The target is the crossover junction endodeoxyribonuclease RusA from Enterobacterales.

Target sequence: MIVELPFPPSVNTYWLRLKTHICLSPEARAFKGEAVNIIKSAQEKQGIKKFDGDVTVKISLYLPDKRQRDVDNYSKGVLDALTNAEVWNDDSQVRQLDVKKIDNNGGRKGGKCVVEIEELERNNHV

Starting binder sequence: QHLNFPKKELLEMVRFFDAWFLKYFPGNEEMKEIRKEFRELAKEIEADTTPREELSERFVKILERAAELEQELLNQ

Nothing here is measured experimentally; all structures and binding effects are computational predictions.

## Mutant 1

In the binder's first helix, Phe17 rests against target Leu16, Pro26 and Arg29, while Phe21 makes no lasting contact. Does predicted binding rise with tryptophan in place of Phe17 and tyrosine in place of Phe21?

No, it falls, and the starting design remains the incumbent, the best so far. No reliable bound arrangement emerges. Tryptophan may crowd the site, but this mutant cannot separate the two substitutions.

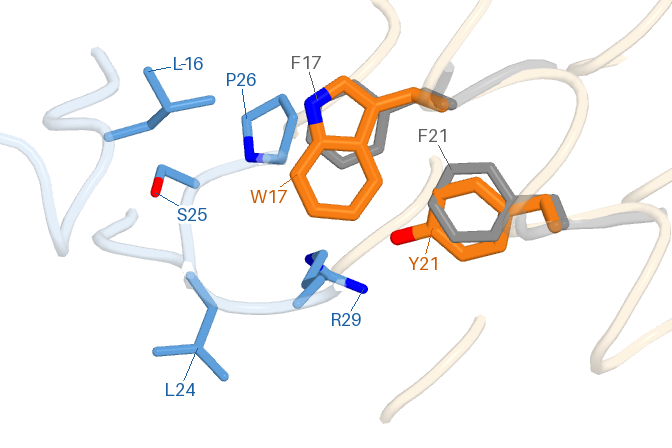
Tryptophan in place of Phe17 and tyrosine in place of Phe21, overlaid on the incumbent's pose (old side chains gray, new orange), with target Leu16, Pro26 and Arg29 in blue. These views use one predicted model apiece and draw its polar contacts as dashes; only those that persist from model to model count as bonds in the text.

## Mutant 2

Does tyrosine in place of the binder's Phe21, which has no steady target partner, affect binding on its own?

It seems to: predicted binding weakens. The binder's placement is uncertain, and the contacts do not explain why an added hydroxyl is costly.

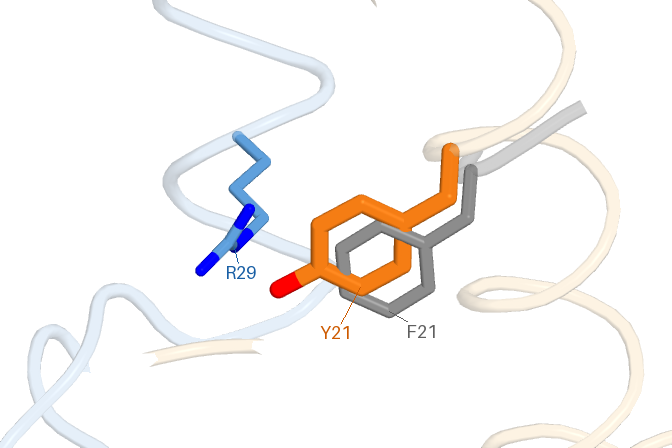
Tyrosine in place of Phe21, with target Arg29.

## Mutant 3

Glu64, in the binder's third helix, lies against target Leu18, Lys19 and Thr20, hydrogen bonding to the backbone of the latter two and to the threonine's side chain. With tyrosine in place of Glu64, and again tryptophan in place of Phe17, does the binder bind more or less avidly?

Less avidly, the prediction suggests, with no dependable pose. Losing the carboxylate's hydrogen bonds is a plausible cause, though either substitution could be responsible.

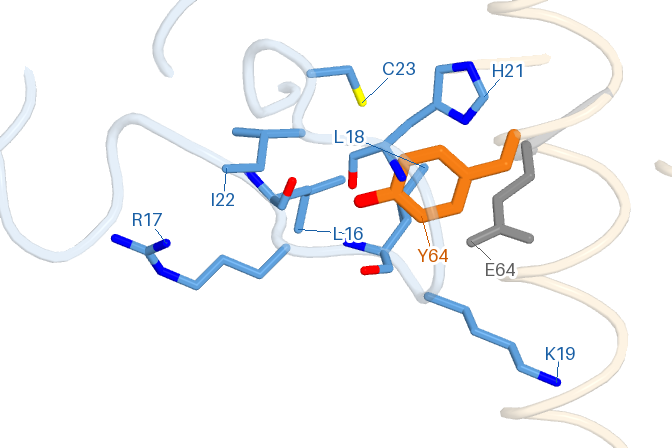
Tyrosine in place of Glu64, overlaid on the incumbent's pose, with target Leu18, Lys19 and His21.

## Mutant 4

The binder's Phe16, in the first helix, sits against target Pro26 and Arg29. Is the mutant with tyrosine in place of Phe16 better, worse or the same as the incumbent?

Worse, as modelled, and its docking is unclear. The hydroxyl may be poorly accommodated where a nonpolar ring fits.

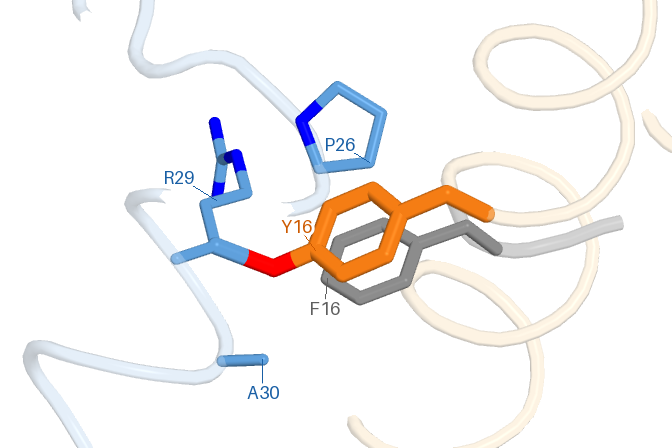
Tyrosine in place of Phe16, with target Pro26, Arg29 and Ala30.

## Mutant 5

Met13, in the same binder helix, only grazes target Leu16 and Pro26. Does computed binding rise with aspartate in place of Met13?

No, it falls, and no convincing complex results. A short, charged side chain probably suits these nonpolar neighbors poorly, since they offer nothing to replace the water around it.

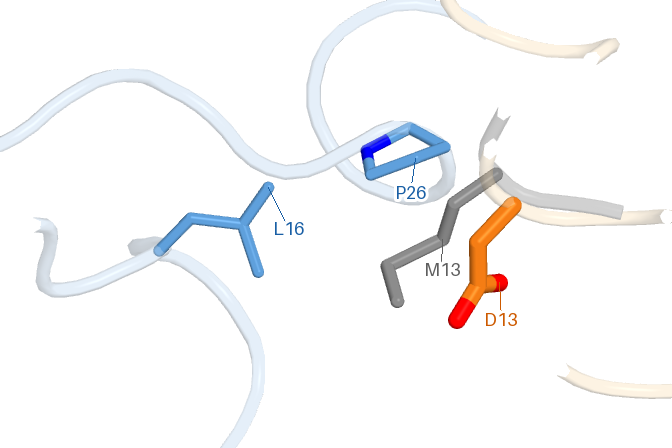
Aspartate in place of Met13, overlaid on the incumbent's pose, with target Leu16 and Pro26.

## Mutant 6

Next door, the binder's Glu12 has no consistent target contact. Does arginine in place of Glu12 affect binding?

It seems to: predicted binding improves. Arg12 forms a salt bridge with target Glu27, and binder Met13 now settles against target Pro26. Reversing the charge likely turns an unfavorable pairing into an attraction. This mutant becomes the incumbent, and Arg12 is carried forward.

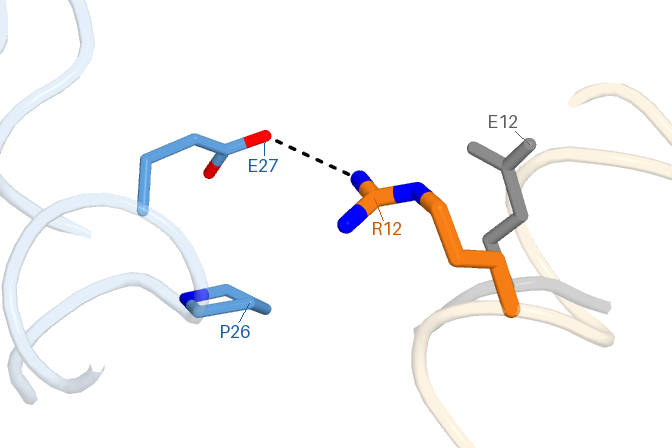
Arginine in place of Glu12, with target Pro26 and Glu27.

## Mutant 7

The binder's Glu64 hydrogen bonds to the target loop at Lys19 and Thr20. With tryptophan in place of Glu64, is binding more or less avid?

Far less avid, by prediction, with no trustworthy pose. A bulky indole cannot accept hydrogen bonds as a carboxylate does, which probably costs the binder its hold on this loop.

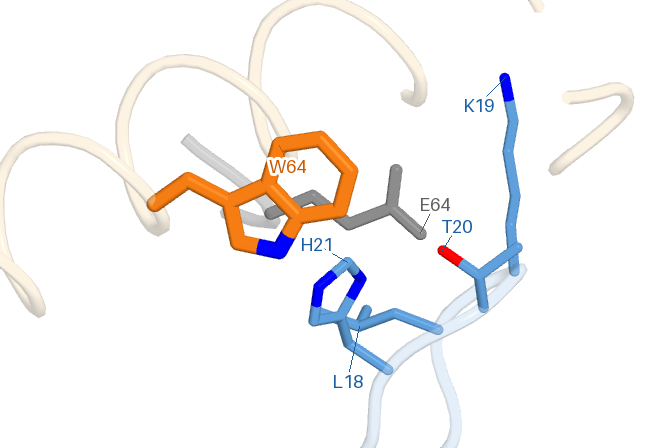
Tryptophan in place of Glu64, with target Leu18, Lys19, Thr20 and His21.

## Mutant 8

Neither His2, in a binder loop, nor Tyr24, in its first helix, steadily touches the target. With lysine in place of each, is the mutant better, worse or the same?

Much worse in predicted binding, and it cannot be placed reliably. The contacts offer no explanation, and neither substitution can be singled out.

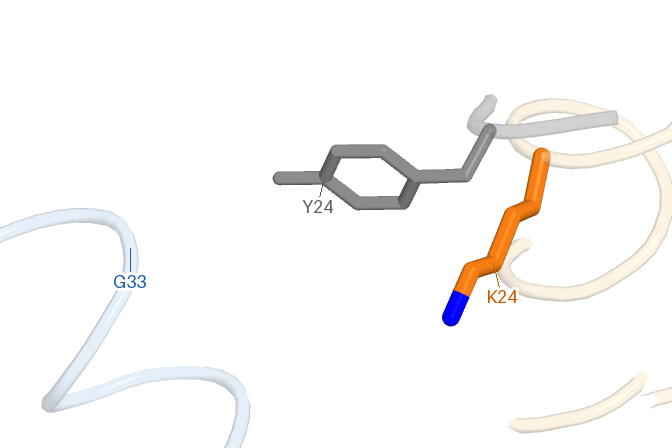
Lysine in place of Tyr24, with target Gly33.

## Mutant 9

The ring of binder Phe17 meets target Leu16, Pro26 and Arg29. Does modelled binding rise with leucine in place of Phe17?

No, it falls sharply, leaving the bound geometry in doubt. Leucine is hydrophobic too, so the site likely depends on the ring's size and flat shape.

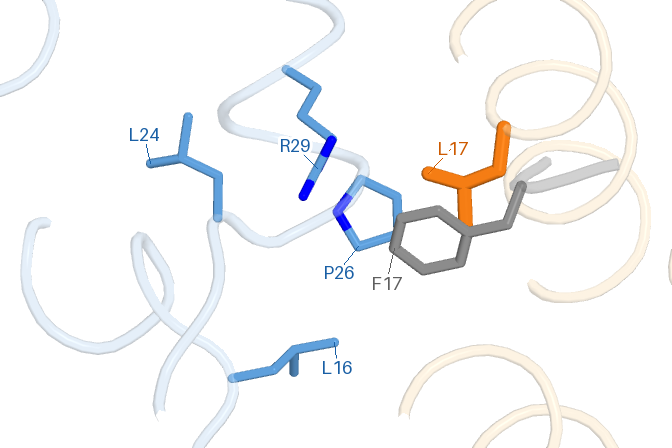
Leucine in place of Phe17, with target Leu16, Leu24, Pro26 and Arg29.

## Mutant 10

Leu63, in the binder's third helix, nestles against target Leu18 and Cys23. Does tyrosine in place of Leu63 affect binding?

It seems to: computed binding weakens greatly. There is no reliable pose to inspect, but a long, rigid side chain may not fit this nonpolar patch.

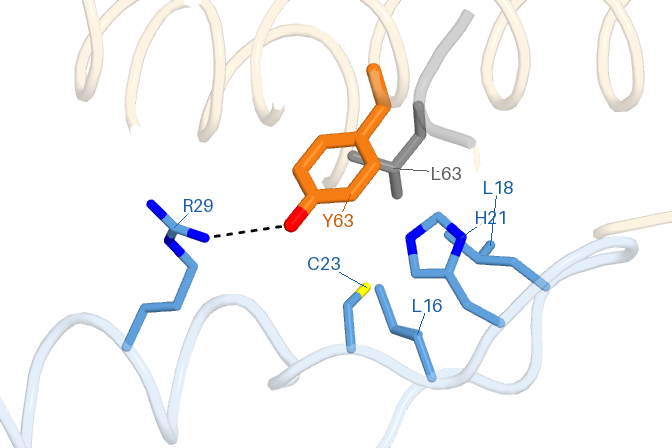
Tyrosine in place of Leu63, with target Leu16, Leu18 and Cys23.

## Mutant 11

Binder Phe16 leans on target Pro26 and Arg29. With valine in place of Phe16, does the binder bind more or less avidly?

Far less avidly, it is predicted, and its placement is unresolved. Valine probably cannot reach the same surface, and its branching close to the backbone is less favorable in a helix.

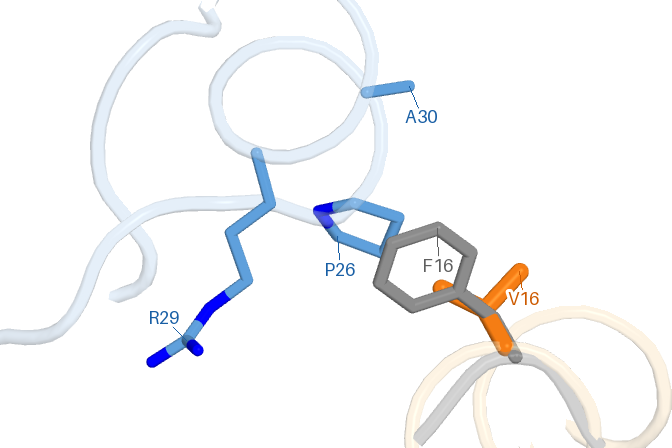
Valine in place of Phe16, overlaid on the incumbent's pose, with target Pro26, Arg29 and Ala30.

## Mutant 12

Leu3, in the binder's opening loop, just brushes target Arg17 and Leu18. Is the mutant with tyrosine in place of Leu3 better, worse or the same as the incumbent?

Better, as modelled. Tyr3 hydrogen bonds to the backbone of target Arg17 and lies against target Lys19. Its reach and hydroxyl seem to turn a glancing contact into a specific one. Tyr3 joins Arg12 in the new incumbent.

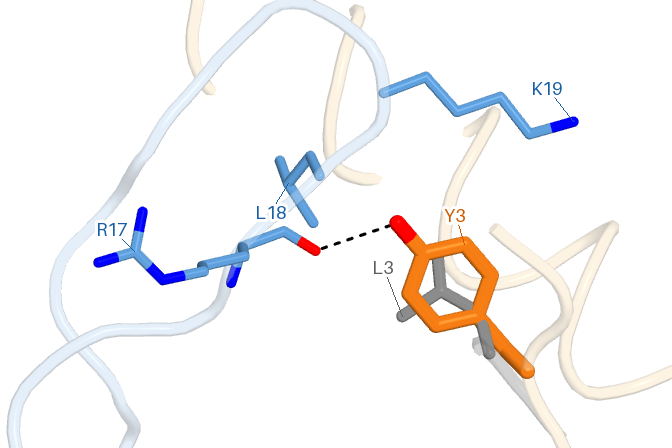
Tyrosine in place of Leu3, with target Arg17, Leu18 and Lys19.

## Mutant 13

In the binder's third helix, Val60 contacts target Leu18, and Glu70 forms a salt bridge with target Arg29. Does predicted binding rise with glutamate in place of Val60 and tryptophan in place of Glu70?

No, it falls steeply, with no credible pose. One substitution puts charge beside a leucine and the other removes an ion pair; either or both could account for the loss.

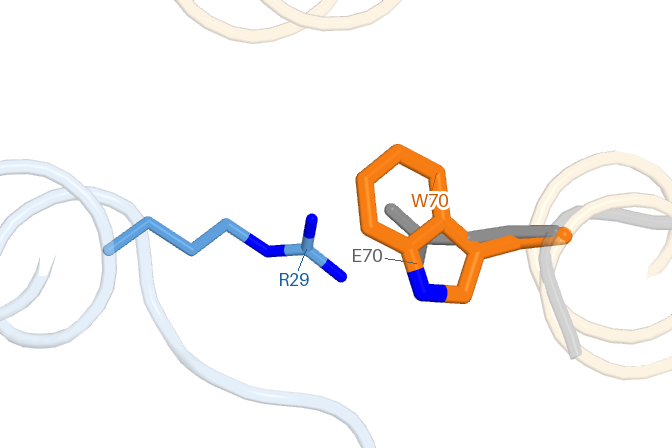
Tryptophan in place of Glu70, overlaid on the incumbent's pose, with target Arg29.

## Mutant 14

Does phenylalanine in place of the binder's Leu63, the partner of target Leu18 and Cys23, affect binding?

It seems to: modelled binding is much weaker, and the complex is poorly defined. Since tyrosine also fares badly here, the ring's bulk or shape is a likelier problem than the hydroxyl.

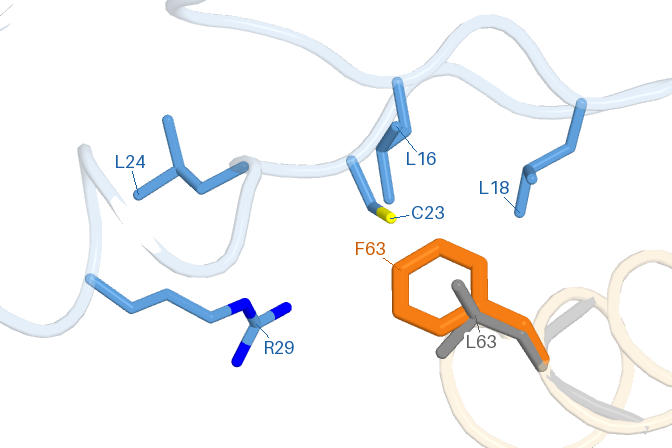
Phenylalanine in place of Leu63, overlaid on the incumbent's pose, with target Leu16, Leu18 and Cys23.

## Mutant 15

Binder Tyr3 hydrogen bonds to the target's Arg17 backbone and rests on its Lys19. With glutamine in place of Tyr3, is binding more or less avid?

Less avid, by prediction. Gln3 only skims target Arg17, and both interactions are lost. Hydrogen-bonding ability alone appears insufficient without the ring's reach and surface, so Tyr3 stays.

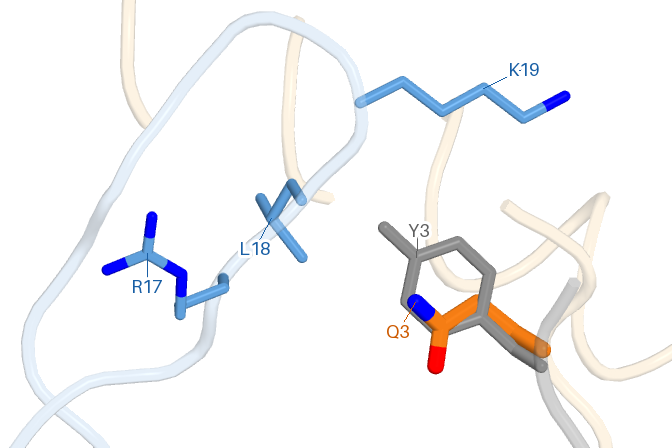
Glutamine in place of Tyr3, with target Arg17, Leu18 and Lys19.

## Mutant 16

Binder Phe21 has no steady contact, while Lys61, in the third helix, scarcely meets target Lys19. With tyrosine in place of Phe21 and aspartate in place of Lys61, is the mutant better, worse or the same?

Better in predicted binding, and both substitutions are kept. Asp61 forms a salt bridge with target Lys19, while Tyr21 lightly touches target Arg29. Binder Val60 and Ala67 gain contacts with target Lys19 and His21, respectively, and binder Glu64 loses its contact with target Leu18. The charge reversal is a plausible explanation, since Tyr21 alone fares worse in the starting design, but Asp61 is never tested separately.

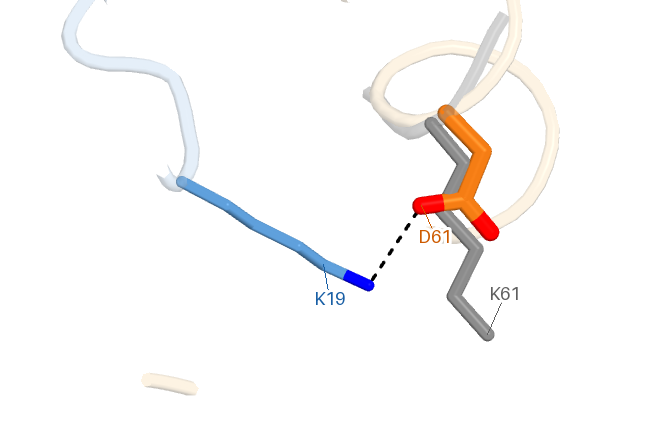
Aspartate in place of Lys61, with target Lys19.

## What the target favors

Mutant 16 is the overall best. It carries Tyr3, Arg12, Tyr21 and Asp61, and is predicted to bind far better than the starting design.

Its sequence: QHYNFPKKELLRMVRFFDAWYLKYFPGNEEMKEIRKEFRELAKEIEADTTPREELSERFVDILERAAELEQELLNQ

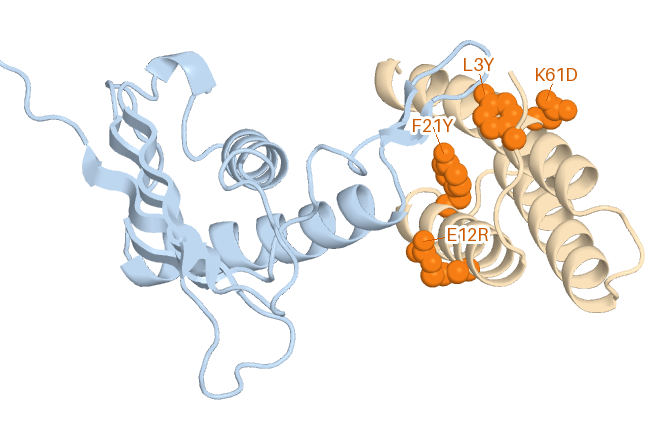
The final complex, with the target pale blue, the binder pale orange and side chains that differ from the start as orange spheres.

The predictions favor a closely fitted hydrophobic center. Binder Met13, Phe16, Phe17 and Trp20 cover the patch around target Leu16, Pro26 and Arg29, with phenylalanine preferred at 16 and 17. Aliphatic Val60 and Leu63 on the binder cover the patch formed by target Leu18 and Cys23.

Around that center, they favor complementary charges: binder Arg12 for target Glu27, binder Glu57 and Asp61 for target Lys19, and binder Glu70 for target Arg29. They also favor tyrosine at binder position 3 to reach the target's Arg17 backbone, and glutamate at binder position 64 to hydrogen bond along target Lys19, Thr20 and His21.

They disfavor smaller side chains at binder positions 16 and 17, a hydroxyl at 16, aspartate at 13, glutamine at 3, and aromatic rings at 63 or 64. Lysines at 2 and 24 are disfavored as a pair, as is glutamate at 60 combined with tryptophan at 70.